# Tuning a minibinder against a DUF4287 protein

The starting design is a helical minibinder of 83 residues, and its target is a DUF4287 domain-containing protein. Every structure and binding outcome here comes from prediction, and none from measurement.

Target sequence: MSQVFSEETHRNLLARIPQCTGREISDWLRAVEDGPALFRFEEKVSWLRHEHNLSYGHAKAIVHEYDLRRAARKLR

Starting design: SEEELREILRLINRIFELLYQIEDTDSTRQKIFYIRQIIRILKYLKRTNPNNEKALAVVKYLEEELRETMRDFGLEFLFREMQ

This is the structural model for those sequences.
């Protein structure tokens, strides 16, 4: 049975990003918020990669967390 | 309630994880499997939160994101399963 991506894997990747990139997650999320108004997941990932020279895996994790927090804010 | 909110967010997080996996895999069969899982979660959220306007608005947004993902990969035949 496929075990592809889990909440624990996402959290572990996020935890390593500050060390790997030199910026805290909150700073990355602010960069996405302050960037161009892009709605598609892959558009945000591409922008983050090219503007900030991030690996695909790190950019995806940052955008995933951004989209999740935005959804949580709307639910409150 | 906070318990209800927490469960909704857990399911939304699972949908984002599945959308991510669709983009990552090269296997069309796996993409279809993940799409069907998202559809089941979206239907469950609608069925269990019929009067929660905020949750239904998020569901509507995610349904459109899923449709665009299906279009990107030529899987529009699955649109009927969202009904």
């Amino acid at each position: 049975m496929s075990q592809v991506f889990s909440e624990e894997t996402h959290r572990n990747l996020l935890a390593r990003i500050p060390q790997c990139t030199g910026r805290e997650i909150s700073d990355w999320l602010r960069a996405v918020e302050d960037g161009p108004a892009l709605f598609r997941f892959e558009e945000k990932v591409s922008w983050l990669r090219h503007e900030h020279n991030l690996s695909y895996g790190h950019a995806k994790a940052i955008v995933h967390e951004y989209d999740l927090r935005r959804a949580a804010r709307k639910l409150r | 309630s906070e318990e209800e909110l927490r469960e909704i967010l857990r399911l939304i997080n699972r949908i984002f994880e599945l959308l991510y996996q669709i983009e990552d895999t090269d296997s069309t069969r796996q993409k279809i499997f993940y799409i069907r899982q998202i559809i089941r979660i979206l239907k469950y959220l609608k069925r269990t939160n019929p009067n929660n306007e905020k949750a239904l608005a998020v569901v509507k947004y995610l349904e459109e994101e899923l449709r665009e993902t299906m279009r990107d990969f030529g899987l529009e035949f699955l649109f009927r399963e969202m009904q």

The binder lays its first and third helices against the target. On helix 1, L5, I8 and L9 gather around target L75, N13 hydrogen-bonds to target H64, and F16 and Y20 cover a patch that includes the target's F41, H64 and D67. On helix 3, K54 and V58 meet the target's C-terminal end, while E65 and D72 form salt bridges with target R40.

Each design below makes one or two replacements in the best binder so far, called the reference, and is compared with it.

1. F16I replaces a helix 1 phenylalanine that rests against target H64 and D67. Given this replacement, the model expects improved binding, and the design becomes the reference. Isoleucine keeps both neighbours and also reaches target F41, whose backbone gains a hydrogen bond from binder E65. The smaller, branched side chain may let the surfaces settle together more closely.

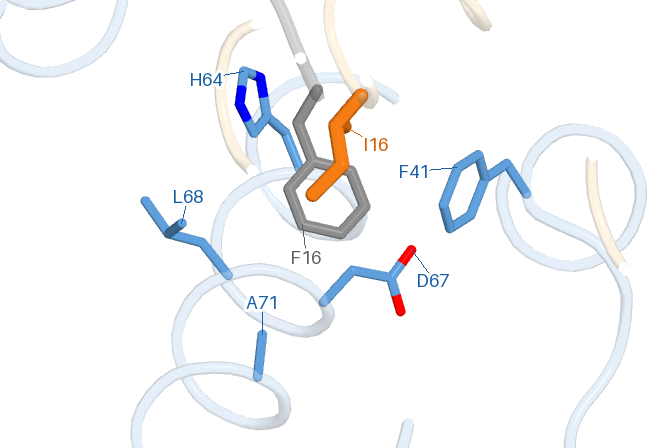
F16I beside target F41, H64, D67, L68 and A71, with the old side chain in gray, the new one in orange and target residues in blue. Here and below, any dashes link polar atoms that lie close in one sampled model; only those that persist from model to model count as bonds in the text.

2. I16A+L19I alters helix 1 where I16 touches target F41, H64 and D67, and L19 also touches F41. Modelled with the target, this variant appears to be a much weaker binder, and it is dropped. No reliable placement emerges, so there are no new contacts to read. Alanine plausibly leaves a hollow at position 16, though the reshaped side chain at 19 could also contribute.

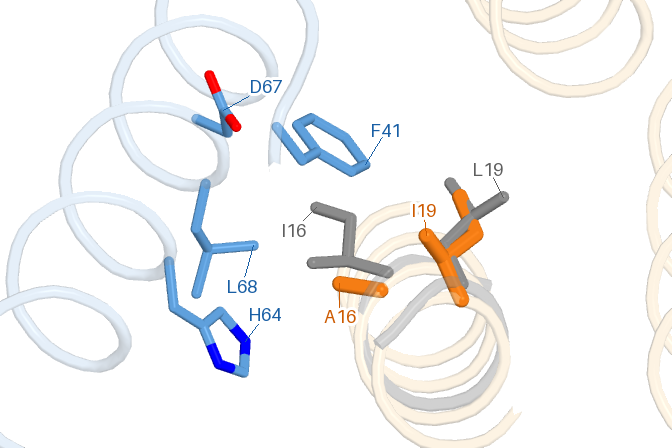
I16A+L19I laid onto the earlier design's pose, with target F41, H64, D67 and L68.

3. E4D+D72Y shortens a helix 1 glutamate that has no lasting target contact and replaces a helix 3 aspartate that pairs with target R40 but lies near the negative E42. With these replacements, the complex is predicted to form far more readily, and both are carried forward. Y72 lies against target R40 and hydrogen-bonds to it, while binder E23 gains a hydrogen bond to the backbone of target F41. D4 stays out of the interface, so the likelier explanation is that tyrosine adds contact surface and removes a repulsion, although neither replacement is tested alone.

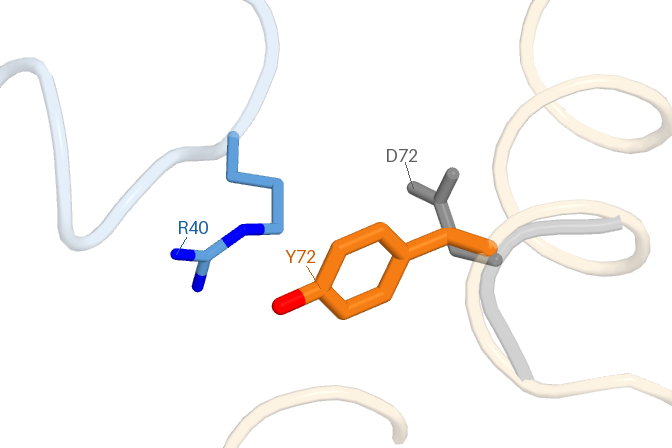
D72Y beside target R40, with the old binder laid onto the new pose.

4. E23Y+D24L removes two acids from the end of helix 1. E23 touches target R40 and F41 and hydrogen-bonds to the backbone of F41 and E42, whereas D24 has no regular partner. In this variant, the binder's predicted hold is much weaker, and the reference stands. The model cannot place the binder with confidence. A carboxylate is well suited to accepting hydrogen bonds from backbone amides, so losing E23 may remove an anchor, but its effect cannot be separated from that of D24L.

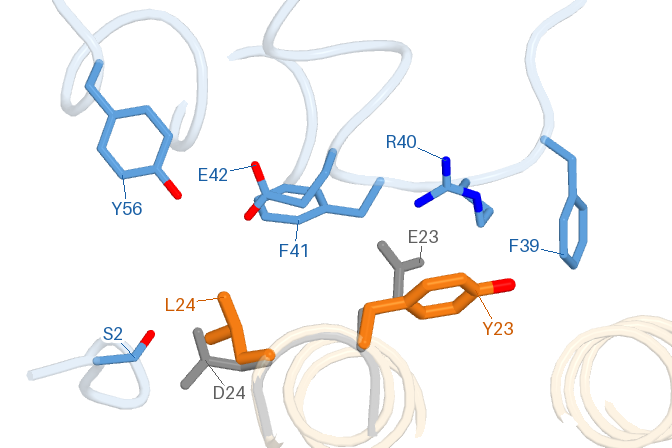
E23Y+D24L laid onto the earlier design's pose, with target S2, F39, R40, F41, E42 and Y56.

5. Y61F+E68R changes helix 3, where Y61 leans on target A71 and E68 on target F39. The variant is expected to gain affinity, and it becomes the reference. F61 touches both R70 and A71 of the target, and binder E65 gains a salt bridge to R70. R68 still meets target F39, although its positive charge is close to R70. Removing the tyrosine hydroxyl may help target R70 settle between ring and glutamate, but the gain belongs to the pair of replacements.

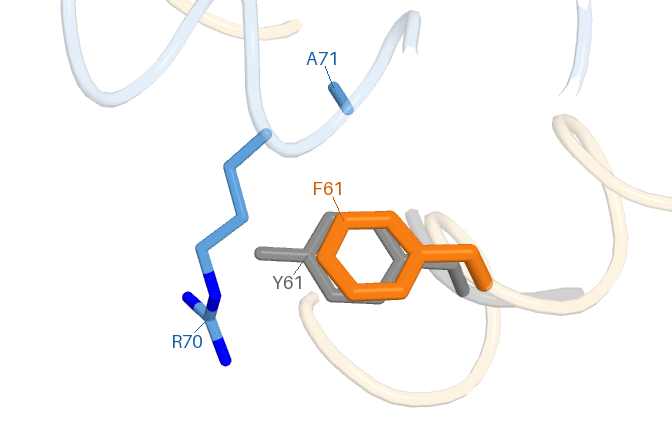
Y61F beside target R70 and A71.

6. R29A trims a helix 2 arginine that makes no consistent contact with the target. The model expects essentially unaltered binding, so the reference keeps R29. Alanine makes no contact either, which suggests that this position lies outside the binding surface.

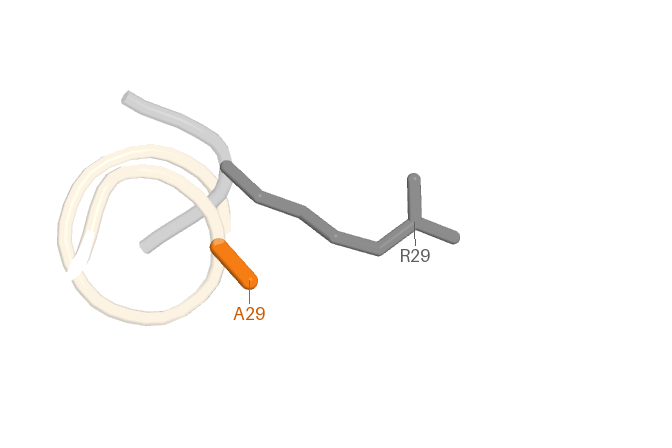
R29A, with no target residue close enough to draw.

7. L9E+I12V changes two hydrophobic residues on helix 1, with L9 resting on target L75 and I12 on target A72. In the modelled complex, this variant looks like a far weaker binder, and it is discarded. E9 still touches target L75 and gains a salt bridge to R76, but V12 only grazes target A71 and L75. The binder shifts, losing the hydrogen bonds from N13 to target H64 and from E23 to the backbone of target F41. A new charge pair apparently cannot make up for a thinner, more polar hydrophobic patch.

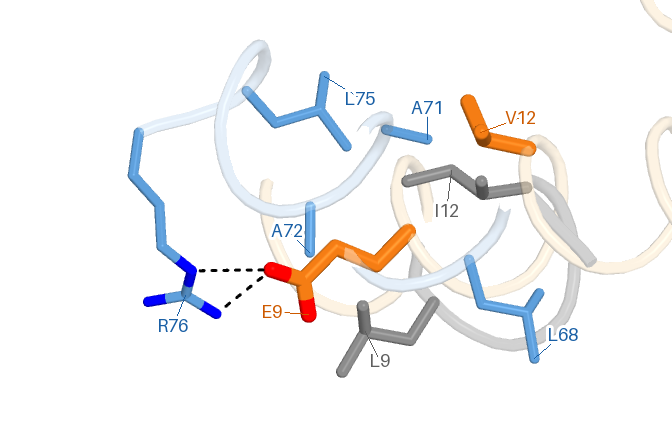
L9E+I12V among target L68, A71, A72, L75 and R76.

8. I16F+L19K restores the original phenylalanine and puts a lysine one helical turn away. In the reference, I16 touches target D67 and L68, and L19 no longer has a regular partner. With both replacements, the complex is predicted to form more readily, and this is the new reference. F16 contacts target D67 and A71, K19 brushes target F39, and binder E17 and Y20 reach target V4. Since isoleucine was preferred in design 1, either the best residue at 16 depends on its surroundings or the lysine outweighs a cost. The contacts do not settle which.

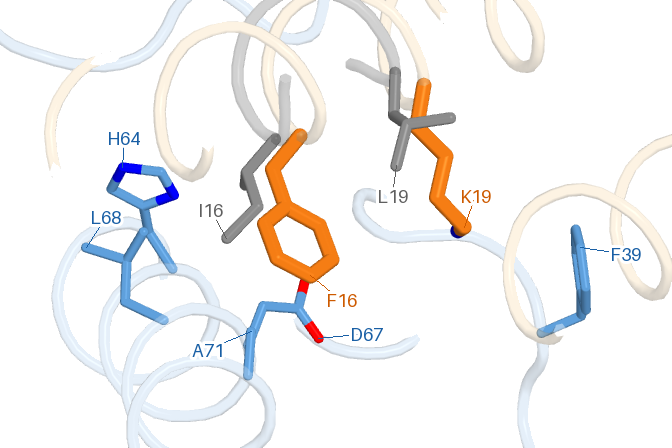
I16F+L19K with target F39, H64, D67, L68 and A71.

9. E23P+D24Q returns to the end of helix 1. Here E23 lies against target F39 and R40, hydrogen-bonds to R40 through its own backbone, and also bonds to the backbone of F41. D24 touches target M1 and hydrogen-bonds to S2. The binder's computed hold is far weaker in this variant, so both acids stay. P23 sits against target E42, Q24 only skims target Y56, and binder Y20 loses its hydrogen bond to target H64. Proline lacks both a carboxylate and a backbone NH, so it probably disrupts this polar network, and losing D24 may add to the damage.

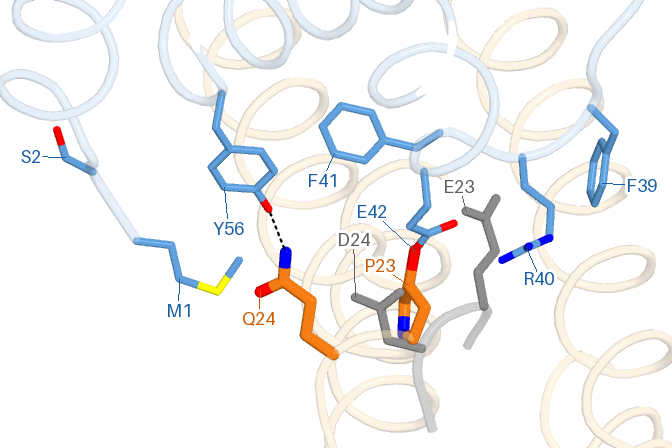
E23P+D24Q with target M1, S2, F39, R40, F41, E42 and Y56.

10. A57Q lengthens a helix 3 residue that touches target K74. The variant is predicted to keep about the affinity of the reference and is not adopted. Glutamine meets the same lysine, while binder V58 and F61 lose their contact with it. The longer side chain seems to redistribute contact without adding any.

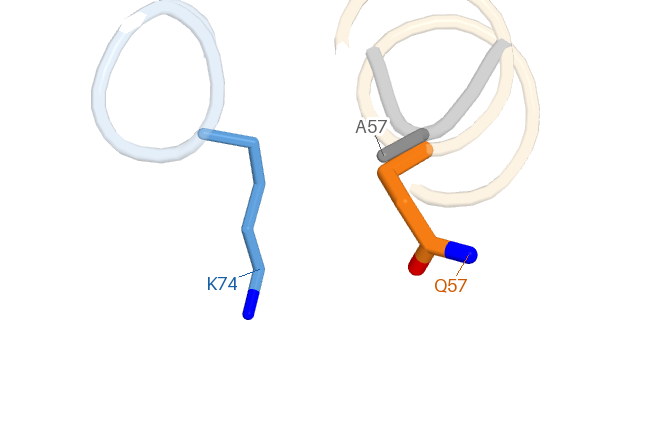
A57Q beside target K74.

11. K19Y puts an aromatic ring in place of the helix 1 lysine that lightly touches target F39. Given this replacement, the model expects greatly diminished binding, and K19 stays. Tyrosine settles against target F41, but the binder shifts. Its E17 and Y20 leave target V4, and Y20 loses its hydrogen bond to target H64. The likely reading is that a bulky, rigid ring fits here only by pulling helix 1 away from better contacts.

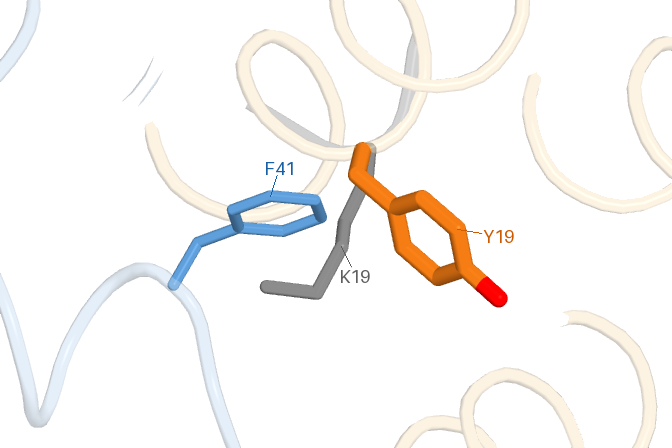
K19Y beside target F41, with the old binder laid onto the new pose.

12. Y72F removes the hydroxyl from the helix 3 tyrosine, which now rests on target F39. Modelled in complex, the variant seems much the same as a binder, and the reference keeps Y72. Phenylalanine makes the same contact, suggesting that the ring matters more than the hydroxyl in this pose.

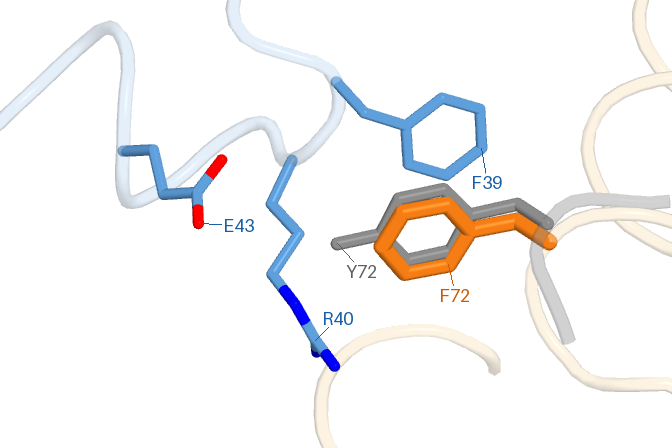
Y72F with target F39, R40 and E43.

13. R68K+E76S changes the helix 3 arginine near target R70 and a helix 4 glutamate with no regular target contact. With these replacements, the complex is expected to form about as readily, and neither is kept. K68 just reaches target F39, and S76 finds no partner. That fits a swap that preserves charge at the rim, paired with one outside the interface.

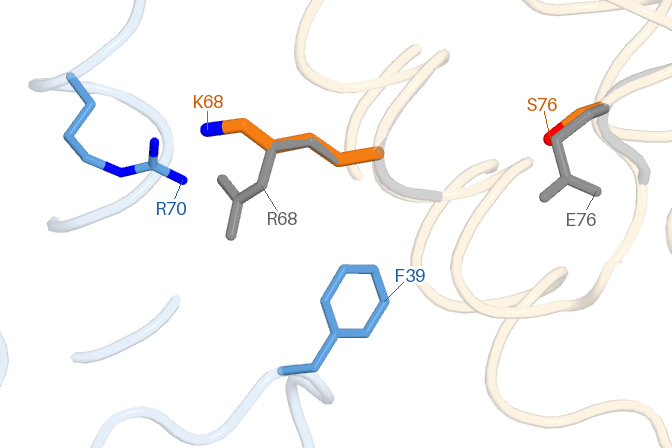
R68K+E76S with target F39 and R70.

14. K54L+F73Q alters opposite ends of helix 3, where K54 lies along target L75 and R76, and F73 against target R40. The predicted hold on the target is weaker, and the design is set aside. L54 keeps both of the lysine's neighbours, but Q73 makes no lasting contact, and binder Y20 loses its hydrogen bond to target H64. The missing ring at 73 is a plausible cause, though K54L may share the blame.

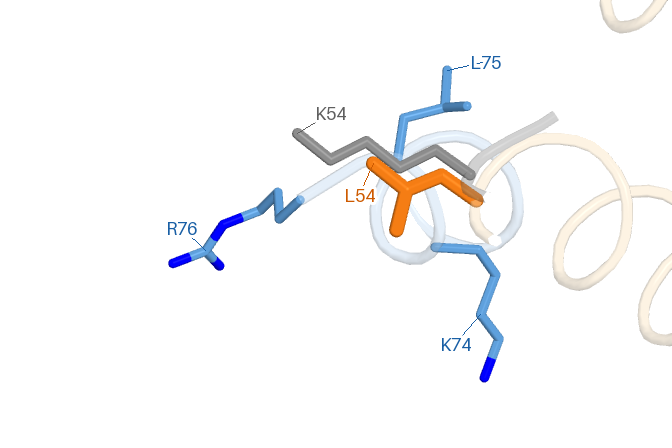
K54L with target K74, L75 and R76.

15. Y72W enlarges the helix 3 ring that sits on target F39. The variant's computed affinity roughly matches that of the reference, so tyrosine remains. Tryptophan also meets target F39, and binder F73 joins it there. With three aromatic residues performing alike, this site appears tolerant of ring size.

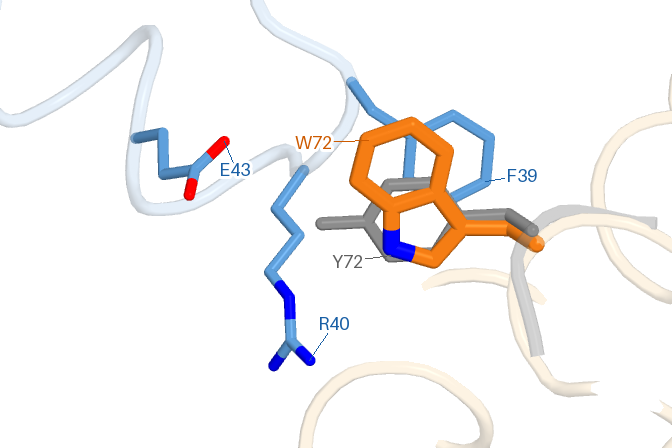
Y72W with target F39, R40 and E43.

16. R68E+T69S reverses the helix 3 charge near target R70 and trims a threonine that touches target F39. The model expects binding to be little altered, and the reference is retained. Both new residues make only glancing contact with F39. Unless the two effects cancel, the charge at 68 matters little, which hints that Y61F was the more useful half of design 5.

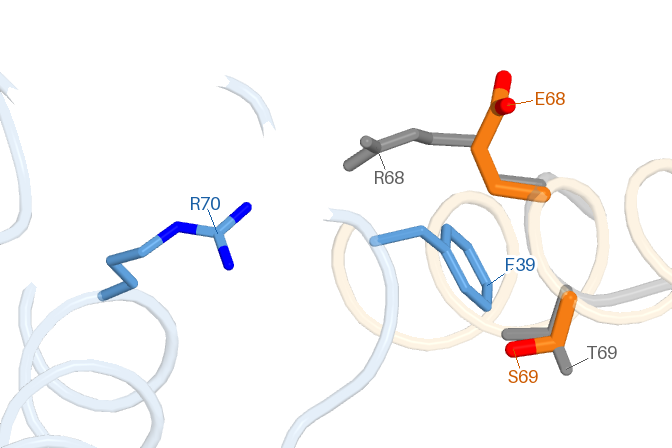
R68E+T69S with target F39 and R70.

The best binder overall is design 8, which differs from the start by E4D+L19K+Y61F+E68R+D72Y. It is predicted to bind far better than the starting design, and its interface is modelled with confidence.

Final design: SEEDLREILRLINRIFELKYQIEDTDSTRQKIFYIRQIIRILKYLKRTNPNNEKALAVVKFLEEELRRTMRYFGLEFLFREMQ

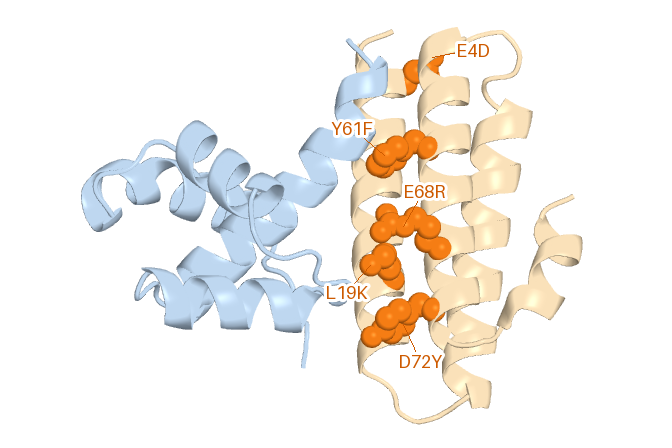
The whole final complex, with the target in pale blue, the binder in pale orange and side chains that differ from the start as orange spheres.

Against this target, the predictions favor a hydrophobic stretch on helix 1, with L5, I8 and L9 around target L75 and I12 on target A71. Position 16 appears to need a substantial nonpolar side chain, phenylalanine or isoleucine depending on context. Polar contacts complete this helix: N13 and Y20 hydrogen-bond to target H64, Y20 also to target D67, E23 to the backbone of target F41, and D24 to target S2.

On helix 3, they favor phenylalanine at 61 against target R70 and A71, glutamate at 65 to pair with R70, and an aromatic ring at 72 against target F39, probably helped by F73 on target R40. Binder positions 29, 57, 68, 69 and 76 tolerate the replacements tried. The predictions argue against making the patch at 9 and 12 smaller and more polar, shrinking 16 to alanine alongside L19I, placing tyrosine at 19, or giving up the acidic pair at 23 and 24. A new contact is of little use in these models when it moves helix 1 off its hydrogen bonds.